# Tuning a nanobody against a Sinorhizobium DUF1344 protein

The target is a DUF1344 domain-containing protein from Sinorhizobium, possibly just one domain of it: MSTFVKSTVLAVFIGFGAGAASAATVSGTIEHVYPRHHTIMLNDHLFRMSTRAFDSARMRRGEAVRVTYHWRHGHRWATEIRSV

The starting binder is a 124-residue nanobody (VHH): QVQLVESVGGLVQPGDSLRLSCAASGPSFSEYAMAWFRQVPGKEREFVSHILTSGRTRYADSVEGRFTISRDSAKRTVYLQMNTLAPEDTAAYYCAAGYKVFSGGGFKFEVESWGQGTLVTVSS

In silico complex, binder last:
């Protein structure tokens, strides 16, 4: 999808060892959906999300998506999922 | 940006059916999800339905089971079949092109282009 070309970096703290979290964006095709854990696999990585986002998204294996996420407690936490 | 023009709406009786169409012109129709929204005067524009490029659909709870969205890529047209119309369905209906977004706040359809709207009136 040519329309998904931009990544957003929300914050980087200069001079700190563990800086502020920043968001990353990846695109791909959903490989697996794990409903009990509100999780999908995309590009061989797991992405978790809130119950509300997961239930509302109604995602399927094979769907092309663009996911915005940040690291949270050792997981990729999806904050936005975009598709057409 | 894609240009969108809705068909003429109408005045109908409760229980009637009406089919709206939305003709698209300009670039990139096949690269958009398509949607219908509606607006009652004095209220916020509300989501009615969308259809993805894959053909997958989604409906607002208030219309599910009564309304059907479809798209025809060859004709560059999106349709809304509205069955069992009731007075609460009276609104200006807008075709939209954009994309589906899910976040911590739930579902949102982000619109890149709007049609001009068409009035549907269901008599009370």
């Amino acid at each position: 999808m040519s329309t998904f070309v931009k990544s957003t970096v929300l914050a980087v703290f200069i001079g700190f060892g563990a800086g502020a979290a920043s968001a990353a964006t990846v695109s791909g095709t959903i490989e697996h959906v794990y409903p009990r854990h509100h999780t999908i696999m995309l590009n061989d990585h797991l992405f978790r999300m809130s119950t509300r986002a997961f239930d509302s998204a109604r995602m399927r294996r094979g769907e092309a998506v663009r996911v915005t996420y940040h690291w949270r407690h050792g997981h990729r936490w999806a904050t936005e999922i975009r598709s057409v | 940006q894609v240009q969108l023009v809705e068909s003429v709406g109408g005045l109908v009786q409760p229980g009637d059916s009406l089919r709206l169409s939305c003709a698209a012109s300009g670039p990139s129709f096949s690269e958009y999800a398509m949607a219908w929204f509606r607006q009652v005067p004095g209220k916020e524009r509300e989501f009615v339905s969308h259809i993805l490029t894959s053909g997958r659909t989604r409906y607002a709870d208030s219309v599910e089971g009564r309304f059907t969205i479809s798209r025809d890529s060859a004709k560059r047209t999106v349709y809304l079949q509205m069955n069992t119309l009731a007075p609460e369905d009276t609104a200006a209906y807008y075709c939209a092109a954009g994309y589906k977004v899910f976040s911590g706040g739930g579902f949102k359809f982000e619109v890149e282009s709007w049609g001009q709207g068409t009035l549907v009136t269901v008599s009370s």

The site on the target spans helical residues R52, A53, S56 and A57, loop residues R58 and R60, strand residue E63, and the strand from T79 to S83, which leads to the terminal V84. Numbering runs sequentially along each chain, without an antibody scheme. All structures and effects on binding here are computed predictions, not measurements. Each round alters the best design so far, the incumbent, and is compared with it.

## 1. F102->R

The binder's F102, in CDR3, rests against target S56 and A57 and forms a backbone hydrogen bond with target I81. What does F102->R do?

It is predicted to diminish binding, and the starting design remains the incumbent. No reliable pose emerges, so the new contacts are unknown. A charged side chain probably suits this spot less well than a nonpolar one.

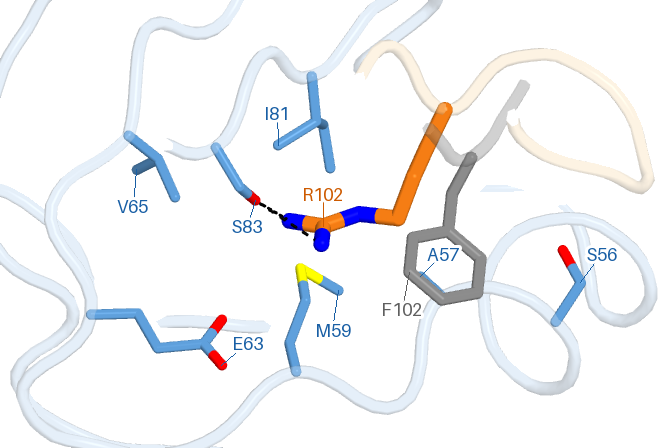
F102->R near target S56, A57 and I81, with the old side chain gray, the new one orange and target residues blue. Here and below, any dashes link polar atoms that lie close in one sampled model; the description keeps to bonds found in a majority of the models.

## 2. Y32->H

In CDR1, the binder's Y32 only grazes target V84. How does the smaller ring of Y32->H fare?

Predicted binding is unchanged, and the substitution is dropped. Histidine brushes V84 just as lightly, suggesting that the tyrosine contributes little.

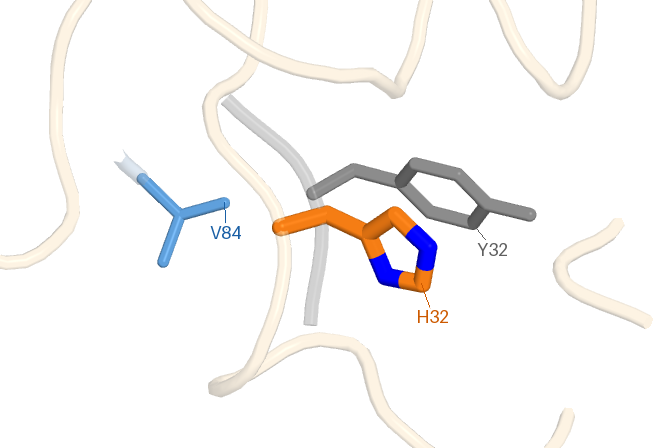
Y32->H beside target V84.

## 3. A33->V

The neighboring binder residue, A33, packs against target V84. What happens when A33->V adds two methyl groups?

The design ranks far worse and is discarded. The model cannot place the nanobody with confidence. Alanine may already fill the space beside V84, leaving no room for a branched side chain.

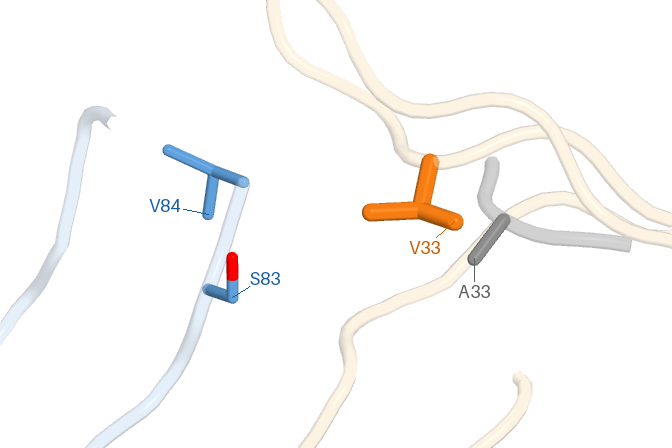
A33->V with target S83 and V84.

## 4. R56->E + G106->E

The binder's R56, in CDR2, forms a salt bridge with target E63, hydrogen-bonds to the backbone of target R58 and lies against the like-charged target R60. G106, in CDR3, skims target R52 and S56. What comes of R56->E + G106->E?

The pair ranks about level with the incumbent and is not kept. E56 forms a salt bridge with R60, while E106 finds no lasting partner. Binder L52, F102 and S103 gain packing on target E63, A53 and E80, respectively. With both charges nearby on the target, position 56 may simply trade one salt bridge for another.

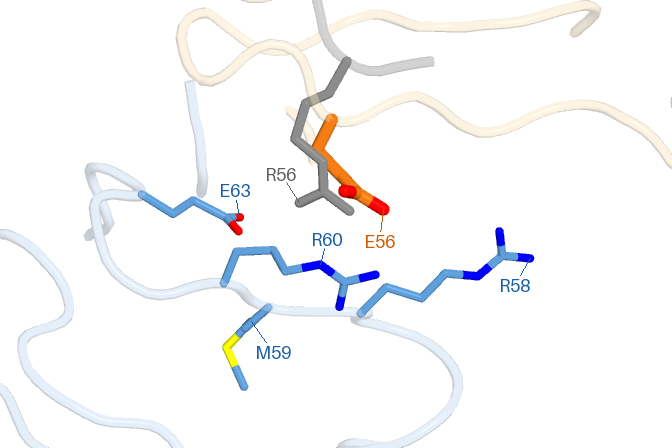
R56->E among target R58, R60 and E63.

## 5. A33->D + R56->E

Binder A33 sits against target V84, and binder R56 pairs with target E63. How does A33->D + R56->E compare?

Predicted binding is sharply reduced, with no dependable pose, and the incumbent stays. Since R56->E was tolerated in round 4, suspicion falls on the aspartate, though it is not tested alone. It brings extra bulk and a charge next to a nonpolar valine.

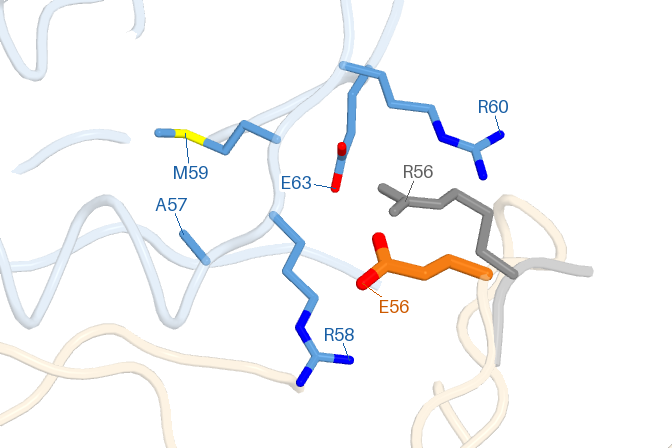
R56->E, with the variant overlaid on the earlier design's pose, near target R58, R60 and E63.

## 6. R58->N

The binder's R58, in CDR2, hydrogen-bonds to the backbone of target S56 and lies near the target's own R58. What is the effect of R58->N?

The ranking hardly moves, so arginine stays. Asparagine makes no persistent contact with the target. Losing the hydrogen bond may offset the relief from repulsion, or neither may matter much.

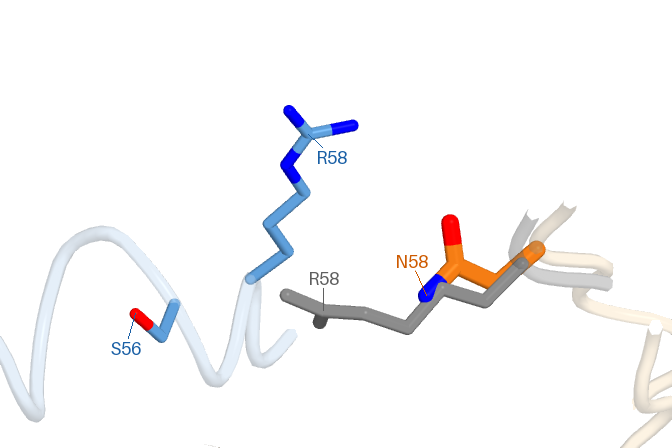
Binder R58->N with target S56 and R58.

## 7. Y99->N

In CDR3, the binder's Y99 leans on target R82. Where does Y99->N leave the design?

It is expected neither to help nor to hurt, and is set aside. N99 only brushes target R82, S83 and V84, while binder G104 gains a backbone hydrogen bond to target R52. The aromatic ring appears dispensable.

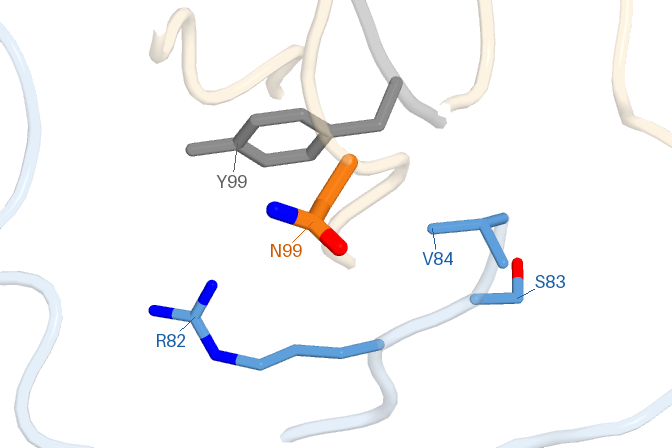
Y99->N alongside target R82, S83 and V84.

## 8. A33->V + R58->T

Binder A33 contacts target V84, and binder R58 reaches the backbone of target S56. What follows from A33->V + R58->T?

This pair is expected to hurt binding badly and is rejected. No convincing pose is found. A33->V did the same alone, so it suffices to explain the loss, and threonine offers no rescue.

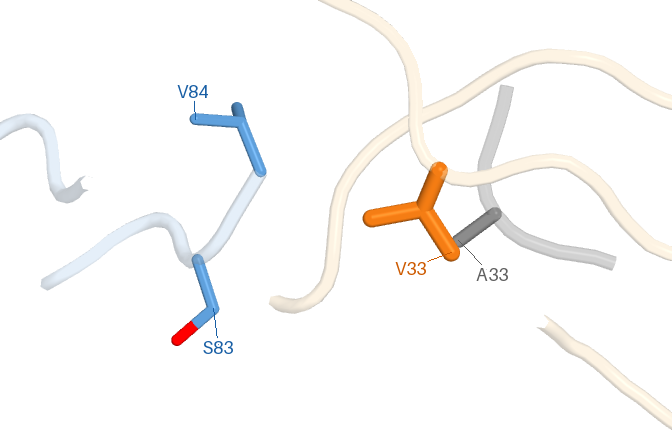
A33->V next to target S83 and V84.

## 9. K108->R

The binder's K108, in CDR3, has no steady contact with the target. What does K108->R, which keeps the positive charge, do?

It is predicted to boost binding, and this design becomes the incumbent. R108 forms a salt bridge with target E80. Arginine's longer reach and broad guanidinium group probably engage the carboxylate more readily than lysine's amine does.

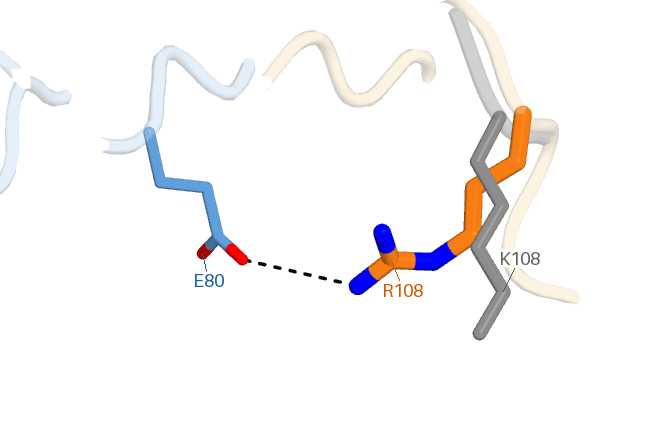
K108->R with target E80.

## 10. S103->F

The binder's S103, in CDR3, lightly touches target A53, T79 and E80. How does the large ring of S103->F affect things?

The variant ranks worse, so serine stays. F103 does pack against E80, but an added contact need not be a gain. A bulky nonpolar ring may crowd this acidic residue, the partner of binder R108.

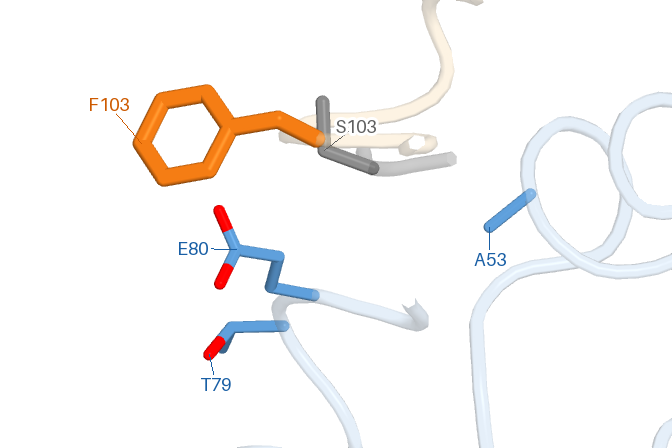
S103->F near target A53, T79 and E80.

## 11. R56->L

Binder R56 makes its polar contacts with target R58 and E63 and lies against target R60. What happens when R56->L removes the charge?

Predicted binding holds steady, and the incumbent is retained. Leucine makes only glancing contact with R60 and E63. Together with round 4, this suggests that the arginine's many contacts bring little net benefit.

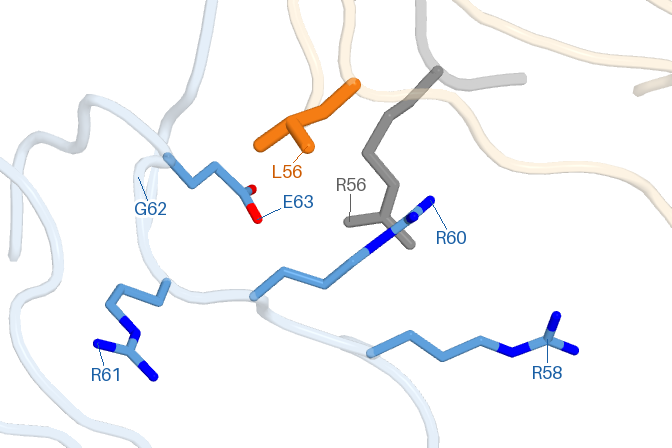
R56->L near target R58, R60 and E63.

## 12. G98->L

Near the start of CDR3, the binder's G98 grazes target V84. What does adding a side chain with G98->L bring?

It is predicted to diminish binding greatly and is abandoned. The complex has no trustworthy pose. Leucine may not fit here, or the loop may need a backbone shape that glycine allows; the contacts cannot distinguish the two.

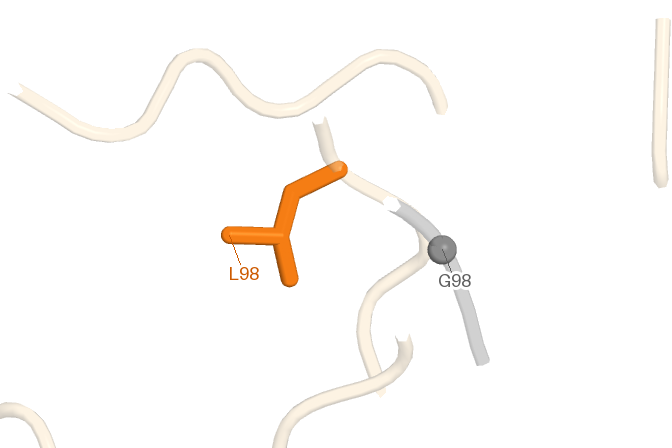
G98->L, with no target residue close enough to be drawn.

## 13. Y99->V + G105->E

Binder Y99 rests on target R82, and G105, also in CDR3, just touches target R52. How does Y99->V + G105->E rank?

It ranks better, and both substitutions join R108 in the new incumbent. V99 packs on target R82 and V84, while E105 still only skims R52. Binder E110 gains a salt bridge with R82, although binder R108 now lies near that same positive charge. The compact valine may let R82 settle differently, and glutamate may suit the basic surroundings, but neither substitution is tested alone.

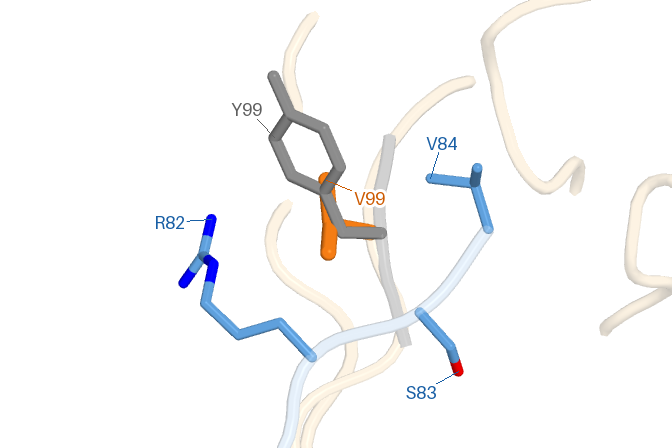
Y99->V with target R82, S83 and V84.

## 14. F102->I

Binder F102 lies against target S56 and A57, with its backbone bonded to target I81. What results when F102->I swaps the ring for a branched chain?

Predicted binding is greatly improved, making this the incumbent. I102 keeps those contacts and also packs on target A53. Binder K100 gains a hydrogen bond to the backbone of target A57 but loses its packing on target S83. Binder E105 gains a backbone hydrogen bond to target R52, and the two chains' R58 residues pack together. Isoleucine probably fits against the helix more snugly than the ring does, while keeping the nonpolar character that arginine lacked.

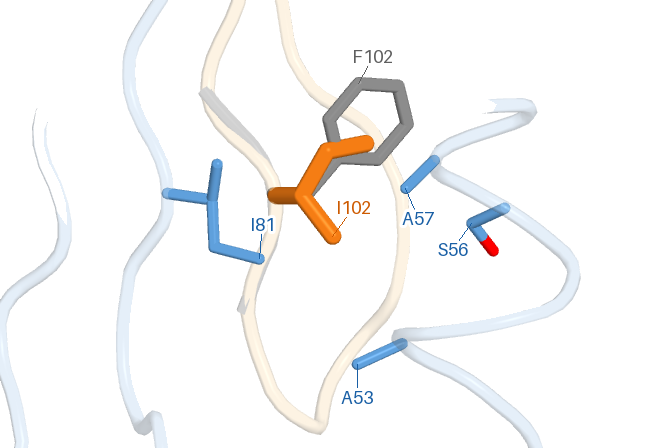
F102->I among target A53, S56, A57 and I81.

## 15. Y32->N

Binder Y32 still makes only slight contact with target V84. What does Y32->N do in this setting?

The two designs rank about the same, and tyrosine stays. Asparagine, like histidine earlier, merely brushes V84, consistent with a peripheral role for this position.

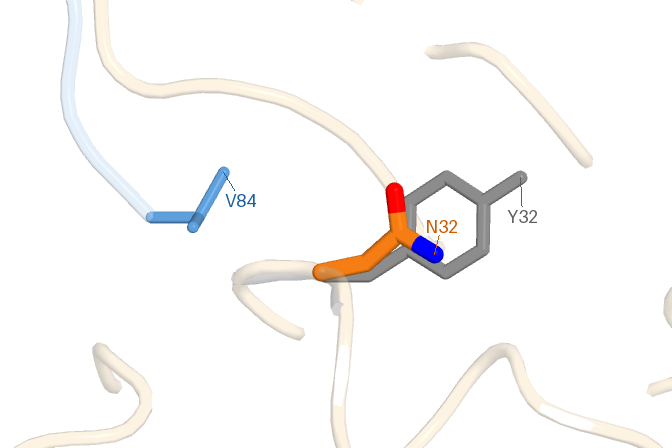
Y32->N next to target V84.

## 16. Y32->T + S103->Y

Binder Y32 grazes target V84, and binder S103 grazes target A53 and T79. What is the outcome of Y32->T + S103->Y?

Predicted binding falls steeply, and the incumbent stands. T32 hardly touches V84, while Y103 packs on target E80. Binder G104 gains a backbone hydrogen bond with target T79, but the salt bridge from R108 to E80 disappears, and E105 trades its hydrogen bond to target R52 for packing. The ring at 103 is the likelier cause, given round 10 and the tolerance seen at 32, though the pair leaves this unproven.

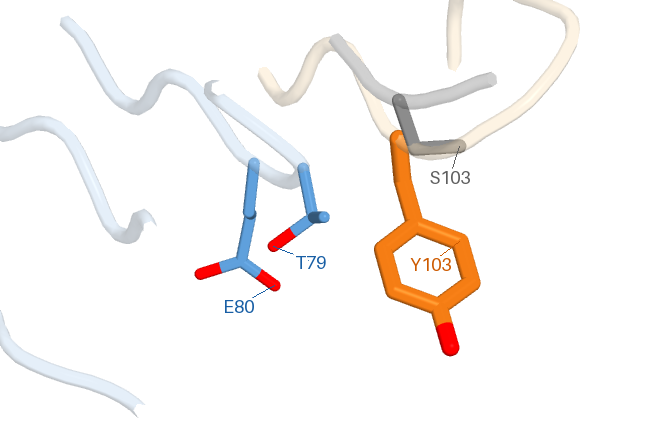
S103->Y with target T79 and E80.

## The resulting design

The best design comes from round 14 and carries Y99->V + F102->I + G105->E + K108->R, all in CDR3. It ranks far better than the start, with a confidently predicted interface.

Its sequence is: QVQLVESVGGLVQPGDSLRLSCAASGPSFSEYAMAWFRQVPGKEREFVSHILTSGRTRYADSVEGRFTISRDSAKRTVYLQMNTLAPEDTAAYYCAAGVKVISGEGFRFEVESWGQGTLVTVSS

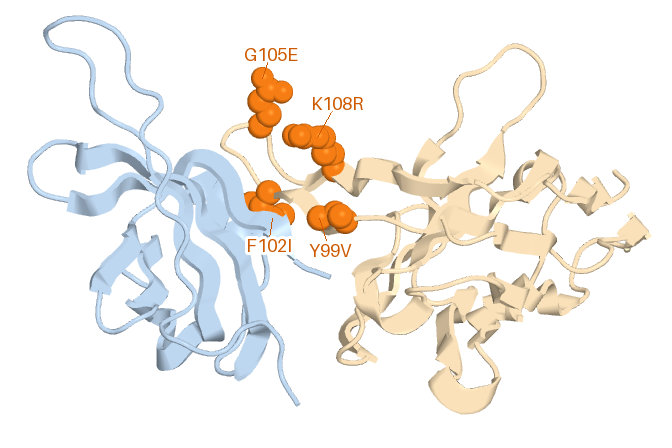
The whole final complex, with the target pale blue, the binder pale orange and side chains that differ from the start as orange spheres.

## What this target wants

The predictions favor a CDR3 that runs along the target's last strand, with backbone hydrogen bonds from binder K100 to target S83 and from binder position 102 to target I81. At 102 they favor a branched nonpolar side chain against target A53, S56 and A57: isoleucine ranks above phenylalanine, and arginine below it. Arginine is preferred to lysine at binder 108, pairing with target E80, while binder E110 pairs with target R82. Valine at 99 and glutamate at 105 are supported only as a pair.

Target V84 is held by binder A33, L52, T53 and V99, and the predictions favor keeping nearby A33 and G98 small. Binder positions 32, 56 and 58 appear more forgiving. The changes to avoid are added bulk at 33 or 98, positive charge at 102, and an aromatic ring at 103.